A helical minibinder against a fungal membrane protein

We start with an 81-residue minibinder that lays two helices against a mostly helical surface of an integral membrane protein from the Mytilinidiales. The target sequence may represent just one domain of that protein.

The target: MAAPNKILLSAAALHTLLSAAHTASGLTMFKDPAFARLPAILTKRVQAGWFEGSVFFAMLGLINYRWAHSGLADSTELGVAGLISLVCFGAGGWYAKSGDKAGGVLLTFAGLLQGVGVRSVL

The starting design: DEREETKKLLRKISPFINFFIFVLKVVIRTIERSLARLERNGGNPTDRRKIAFDKLLLILMRAELAIFEELAEEIEEQLNQ

Backbone model:
């Protein structure tokens, strides 16, 4: 078995860590009593969106892991890689502008690892 | 006191933000060089895919660099107040 791409393995590890951190953050954040003052449907929508984000990071971990071992199969997977870059840099920039400097750096770094790794196996 | 706590945090993170900006610039420059080579030599389908992806990355990373440069300027302004 050929040695896997180390940059994409690092990206997979980071996205998996982000999934766990995002989940833990949500479990803490939703304990804030401010959510009791919202209509229940709004709270449920925010919760669903938040934990869908956690699943998204888990999916990124899995696909970067596969790409580390096999490269990208076709143009469809290149499109997925482009969408991942859009999300990582977009969310990274959004957090940085909103004052969440740690979130901004982490997501931008995830985008860097993923982007550079994908380029290296094209 | 709250303001001074904020300044202490900003002093700690400012070098990391500036180093991160440097990393962004280095990666951007590397992709620019790669793109120039590919466009001189390109024409096959594999090179076209690499060119398209490099162009997307450059658009996104240049926007990101601008955001982080603004952040670094804001930090510097707060530290000088």
């Amino acid at each position: 078995m050929a040695a896997p791409n180390k940059i994409l393995l690092s990206a997979a590890a980071l996205h998996t860590l982000l999934s766990a951190a995002h989940t833990a953050s949500g479990l803490t954040m939703f304990k804030d009593p401010a959510f009791a003052r919202l209509p229940a449907i709004l709270t449920k929508r925010v919760q669903a969106g938040w934990f869908e984000g956690s699943v998204f990071f888990a999916m990124l971990g899995l696909i970067n892991y596969r790409w580390a071992h096999s490269g990208l199969a076709d143009s469809t997977e290149l499109g997925v890689a482009g969408l991942i870059s859009l999300v990582c840099f977009g969310a990274g920039g959004w957090y940085a502008k909103s004052g969440d400097k740690a979130g901004g750096v982490l997501l931008t770094f995830a985008g860097l690892l993923q982007g550079v790794g994908v380029r290296s196996v094209l | 006191d709250e303001r001074e706590e904020t300044k202490k945090l900003l002093r700690k993170i400012s070098p990391f933000i500036n180093f991160f900006i440097f990393v962004l610039k280095v990666v951007i420059r590397t992709i620019e060089r790669s793109l120039a080579r590919l466009e001189r030599n390109g024409g096959n389908p594999t090179d076209r895919r690499k060119i398209a992806f490099d162009k997307l990355l450059l658009i996104l990373m240049r926007a990101e660099l601008a955001i982080f440069e603004e952040l670094a300027e804001e930090i510097e302004e707060q530290l000088n107040q």

The binder's second helix makes most of the contacts. At one end, its Phe53 lies among target residues including Leu78, Val118 and Leu122, and its Asp54 pairs with the target's Arg119. In the middle, its Leu60, Met61 and Glu64 meet the target's Phe89, and farther along it reaches the target's Lys97 and Lys101. From the first helix, Phe20 and Leu24 rest on the target's Leu112.

None of these binders has been made or assayed, so every structure and every effect on binding is a prediction. Each mutant changes a binder residue in the best design so far and is compared with that design.

1. Leu60Ala makes the modelled interaction much weaker. The leucine lies against the target's Ser85, Leu86 and Phe89, and with alanine in its place the binder has no reliable placement at all. A methyl group is probably too small to cover this largely nonpolar patch.

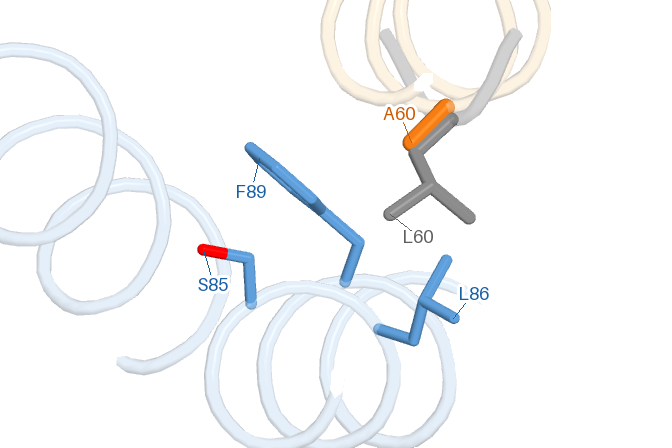
Leu60Ala by the target's Ser85, Leu86 and Phe89, with the old side chain in gray, the new one in orange and target residues in blue. In every panel, a dashed line is a polar contact in that particular model; only those that persist from model to model count as bonds in the text.

2. With Leu56Phe, the modelled interaction gets stronger. Both side chains rest on the target's Gly82. Glycine leaves the helix backbone exposed, and a broad ring may cover it better, although the contact partner is unchanged. We carry Phe56 forward.

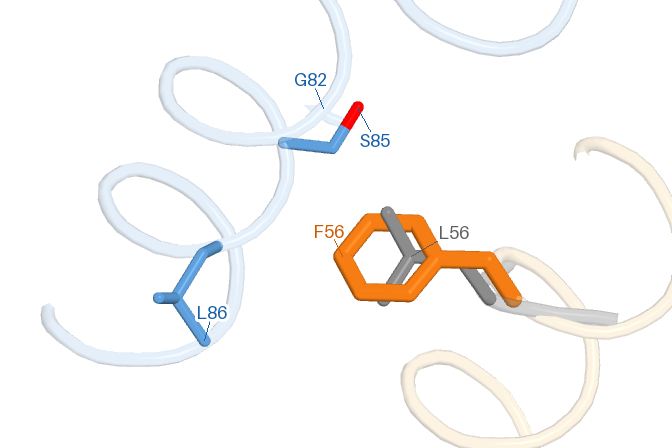
Leu56Phe with the target's Gly82, Ser85 and Leu86.

3. Glu64Ser strengthens the predicted interaction. The glutamate presses against the target's Phe89 and Thr108 and hydrogen-bonds to Thr108 and the Gly93 backbone, whereas serine only grazes Phe89 and Thr108. Those bonds may not repay the cost of burying a charge here. Ser64 joins Phe56 in the best design so far.

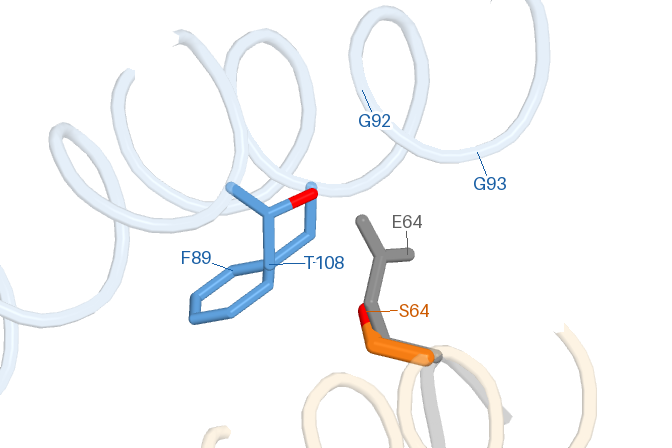
Glu64Ser with the target's Phe89, Gly93 and Thr108.

4. Phe68Tyr leaves the modelled interaction about the same. The ring still lies on the target's Ala96, Val105 and Thr108, and tyrosine adds hydrogen bonds to Thr108 and the backbone of Gly104 and Val105. They may simply offset the water its hydroxyl gives up. We keep Phe68.

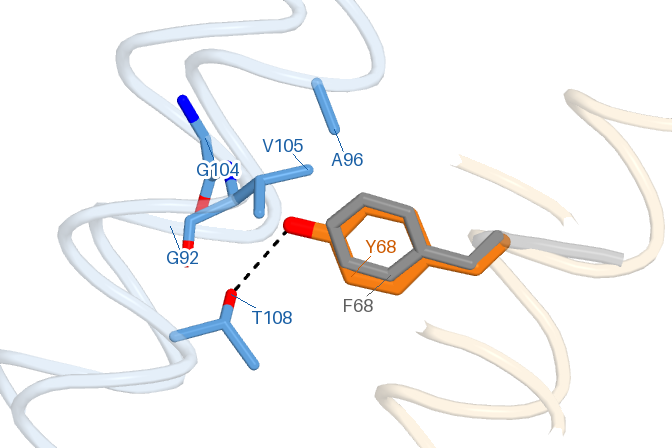
Phe68Tyr among the target's Ala96, Gly104, Val105 and Thr108.

5. The modelled interaction weakens with Leu60Glu. Glutamate still touches the target's Ser85 and Phe89 and forms hydrogen bonds to Ser85 and the Leu86 backbone, but leucine's packing on Leu86 is gone. Elsewhere, the binder's Ile75 loses touch with the target's Lys101. A carboxylate seems a poor substitute for hydrocarbon on this patch.

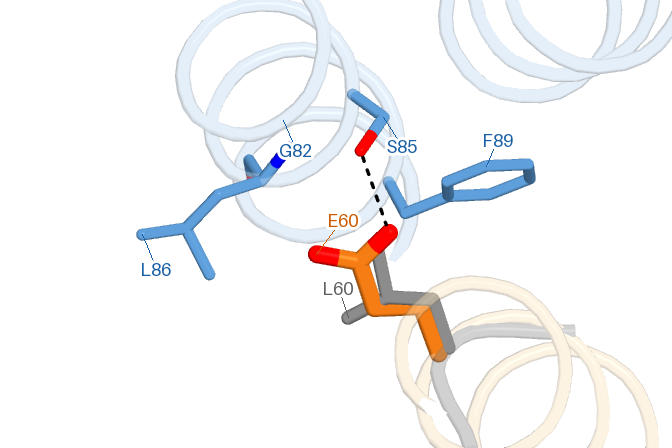
Leu60Glu with the target's Ser85, Leu86 and Phe89.

6. Ala52Leu makes little difference to predicted binding. Neither residue holds a lasting contact with the target, so the extra bulk apparently has nothing to act on. Ala52 stays.

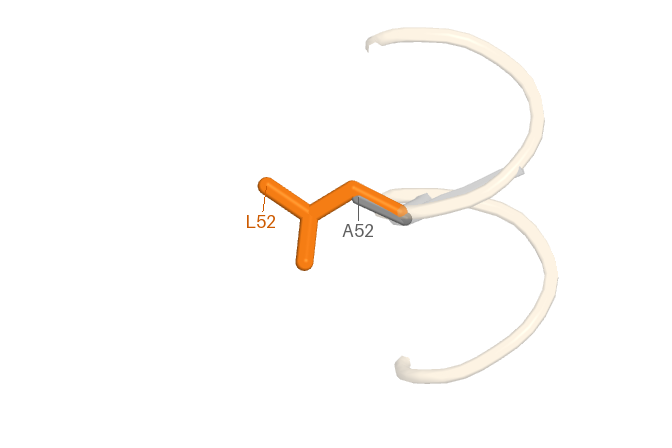
Ala52Leu, with no target residue near enough to be drawn.

7. After Ser34Trp, the modelled interaction is essentially unchanged. Serine's hydrogen bond to the target's Arg119 gives way to tryptophan lying against that arginine. Meanwhile the binder's Ile31 comes away from Arg119, and its Leu57 from the target's Phe89. Gains and losses may cancel, and we retain serine.

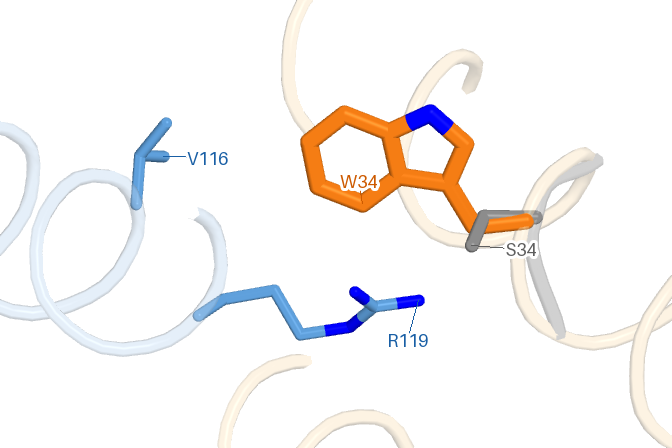
Ser34Trp near the target's Val116 and Arg119.

8. Leu60Val gives a weaker modelled interaction. Valine keeps the contact with the target's Phe89 but no longer packs against Ser85 or Leu86. It is nonpolar like leucine, so its shorter reach is the likely problem.

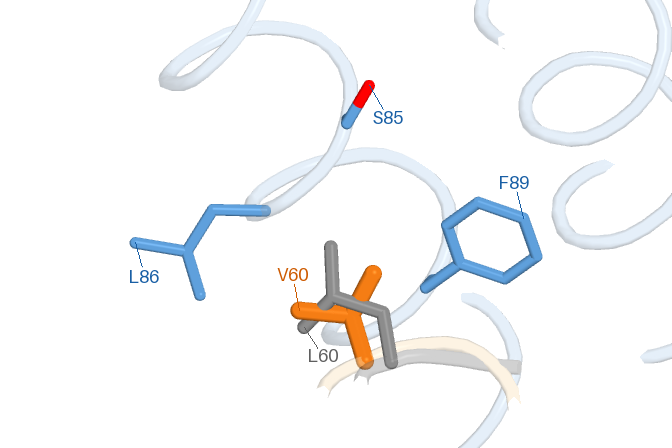
Leu60Val with the target's Ser85, Leu86 and Phe89.

9. Ile67Trp weakens the modelled interaction sharply. Isoleucine sits on the target's Gly93 and Lys97, while tryptophan keeps only Gly93, and the binder's neighboring Phe68 loses contact with the target's Gly104. The large ring may fit poorly enough to disturb this end of the helix.

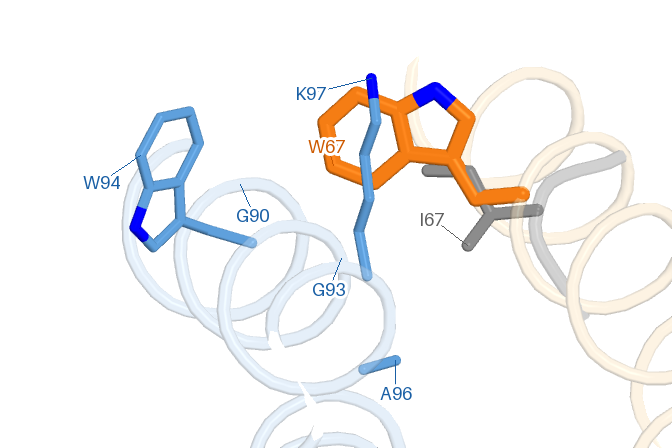
Ile67Trp near the target's Gly93, Trp94, Ala96 and Lys97.

10. For Ser64Asn, the predicted interaction holds about level. Asparagine packs against the target's Phe89 and Thr108, which serine only brushes, and hydrogen-bonds to Thr108 and the Phe89 backbone. However, the binder's Leu57 loses the target's Phe89, and its Ile75 loses Lys101. Either neutral polar residue seems acceptable, and we stay with serine.

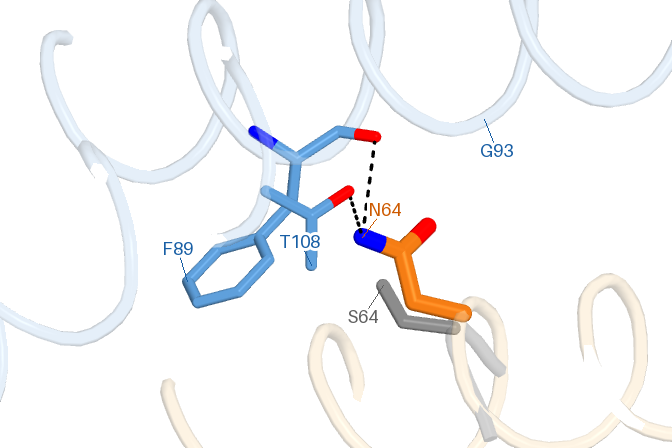
Ser64Asn with the target's Phe89, Gly93 and Thr108.

11. Ile17Met has no appreciable effect on the modelled interaction. Isoleucine skims the target's Val105, and methionine skims Lys101 as well. Such glancing contacts probably contribute little, and Ile17 remains.

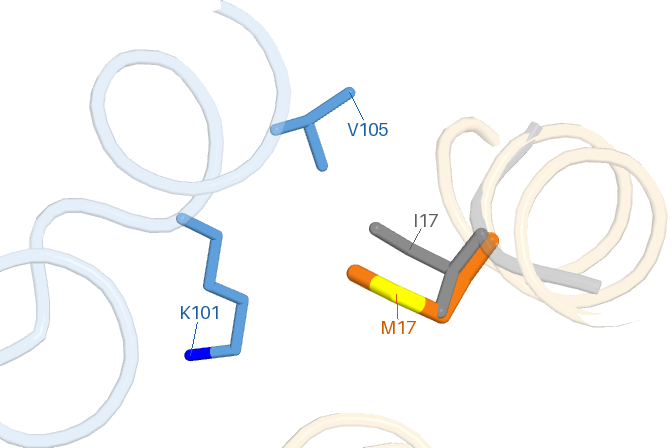
Ile17Met near the target's Lys101 and Val105.

12. When we try Leu60Phe, the modelled interaction gets weaker. The ring meets the target's Leu86 and Phe89 but misses Ser85, and the binder's Phe53 slips off the target's Ala81. Since valine also falls short, the patch appears to select for leucine's shape as well as its nonpolar character.

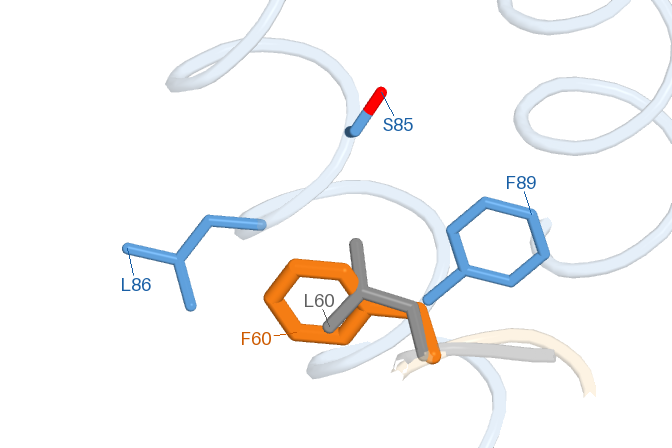
Leu60Phe with the target's Ser85, Leu86 and Phe89.

13. Asp54Asn weakens predicted binding. Aspartate forms a salt bridge with the target's Arg119, while asparagine only touches and hydrogen-bonds to it. The two side chains are nearly the same size, which points to the lost negative charge as the cause.

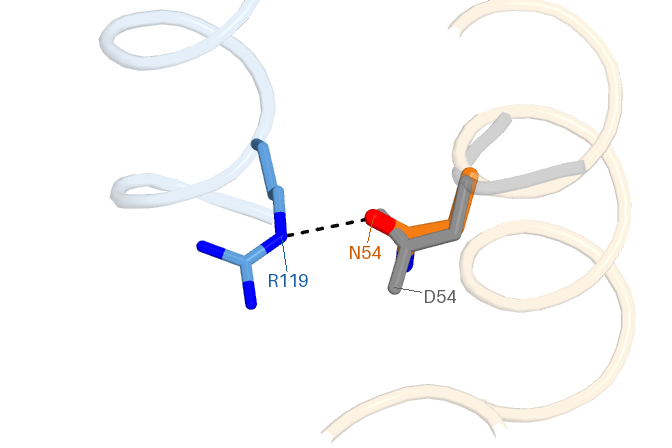
Asp54Asn with the target's Arg119.

14. With Ser64Ala, the modelled interaction is weaker. Both residues make only light contact with the target's Phe89 and Thr108, so the contacts do not explain the loss. Taken with the other mutants here, it suggests a preference for a polar but uncharged side chain.

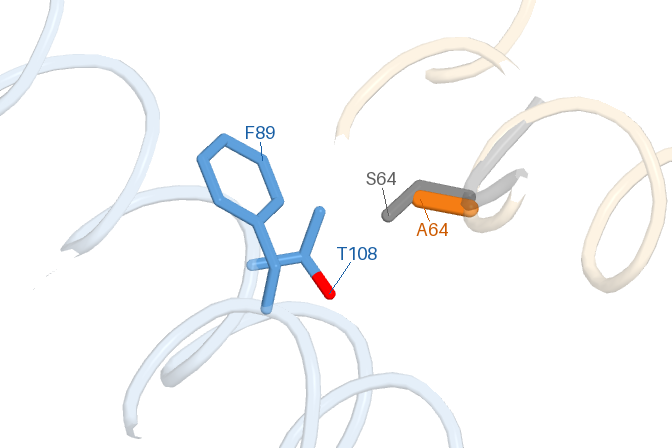
Ser64Ala with the target's Phe89 and Thr108.

15. Met61Phe makes the predicted interaction far weaker. The ring keeps methionine's partners, the target's Phe89 and Leu112, and adds Val116. Around it, the binder's Phe56 gains the target's Ser85, its Ser64 settles onto Phe89, its Leu57 trades Phe89 for Arg119, and its Phe53 loses Ala81. This reshuffling hints that a rigid ring shifts the helix where flexible methionine fits.

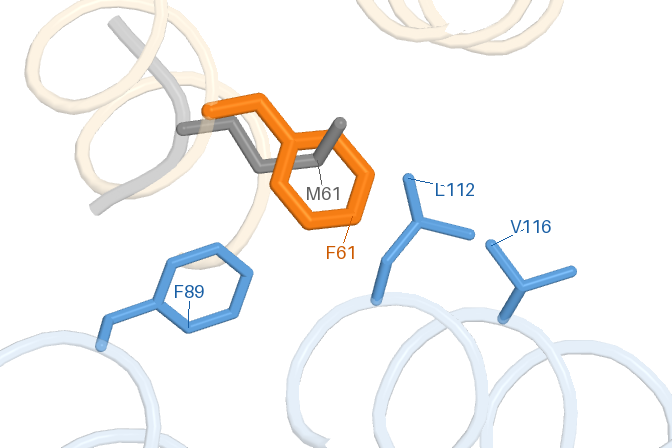
Met61Phe with the target's Phe89, Leu112 and Val116.

16. Leu60Arg brings a large drop in the modelled interaction. As with alanine, the binder finds no dependable position on the target. A long, charged side chain is probably hard to accommodate where leucine meets the target's Ser85, Leu86 and Phe89.

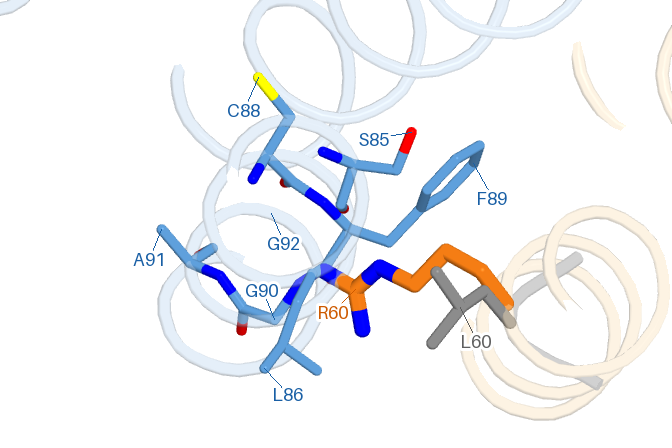
Leu60Arg, laid onto the earlier design's pose, near the target's Ser85, Leu86 and Phe89.

17. The modelled interaction gets weaker with Ile67Pro. Proline keeps isoleucine's contacts with the target's Gly93 and Lys97. Elsewhere, the binder's Leu24 gains the target's Thr108 and its Ser64 gains Phe89, while its Ile75 loses Lys101. Proline cannot donate a backbone hydrogen bond, so the cost may lie in a distorted helix.

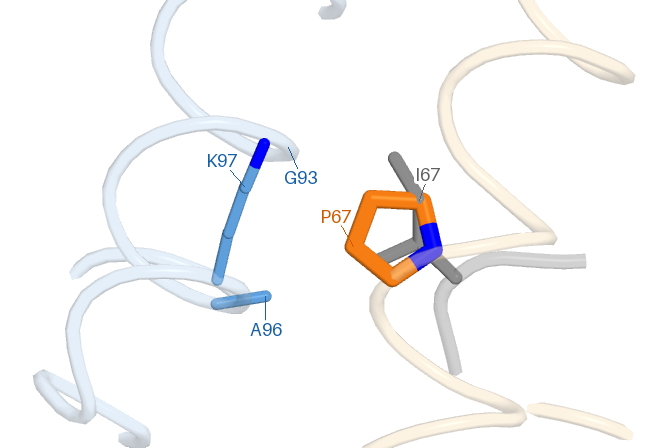
Ile67Pro with the target's Gly93, Ala96 and Lys97.

18. Glu70His leaves predicted binding much as it is. Neither side chain stays in contact with the target, which probably explains the indifference. We keep Glu70.

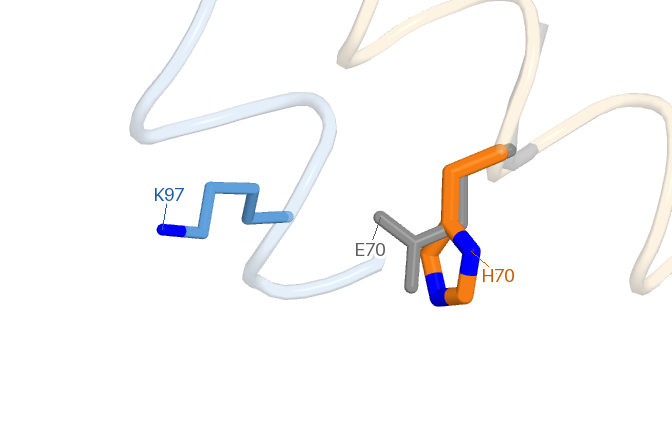
Glu70His near the target's Lys97.

19. Ile13Glu makes the modelled interaction stronger. Isoleucine merely rests against the target's Lys101, whereas glutamate keeps that packing and adds a salt bridge. It plausibly suits both parts of the lysine, the hydrocarbon stem and the charged tip. We adopt Glu13.

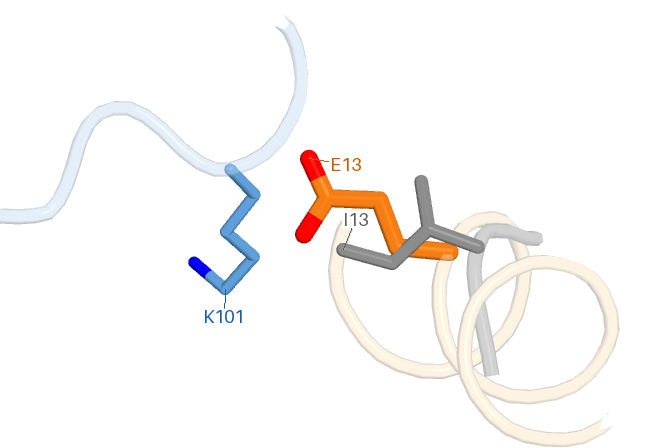
Ile13Glu with the target's Lys101.

The best design overall is therefore Ile13Glu+Leu56Phe+Glu64Ser. Its modelled interaction is much stronger than that of the starting design, and its interface is predicted with confidence.

The final design: DEREETKKLLRKESPFINFFIFVLKVVIRTIERSLARLERNGGNPTDRRKIAFDKFLLILMRASLAIFEELAEEIEEQLNQ

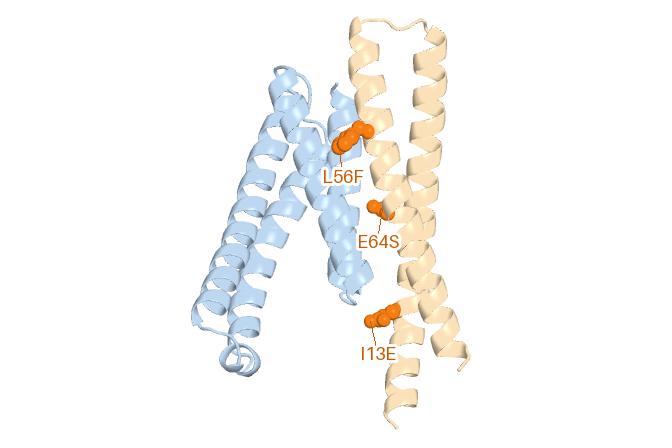
The whole final complex, with the target in pale blue, the binder in pale orange and the side chains that differ from the start as orange spheres.

So what does this target want? The predictions favor a well-fitted nonpolar center. On the binder, that means leucine at 60 against the target's Ser85, Leu86 and Phe89, methionine at 61 against Phe89 and Leu112, and isoleucine at 67 against Gly93 and Lys97. Phenylalanine at 56 suits the target's Gly82, and either phenylalanine or tyrosine serves at 68. The binder's Phe20 and Phe53 also pack broadly, though no mutant tests them.

Toward the two ends, the predictions favor negative charges, with the binder's Asp54 facing the target's Arg119 and its Glu13 facing Lys101. Binder position 64 does best with a neutral polar residue, serine or asparagine, while the substitutions tried at 17, 34, 52 and 70 make little difference.

The changes to avoid, by these predictions, are shrinking, enlarging or charging Leu60, putting phenylalanine at 61, placing tryptophan or proline at 67, using glutamate or alanine at 64, and neutralizing Asp54. Added hydrogen bonds or contacts do not by themselves strengthen the modelled interaction, which seems to depend more on each side chain matching its site in shape and charge.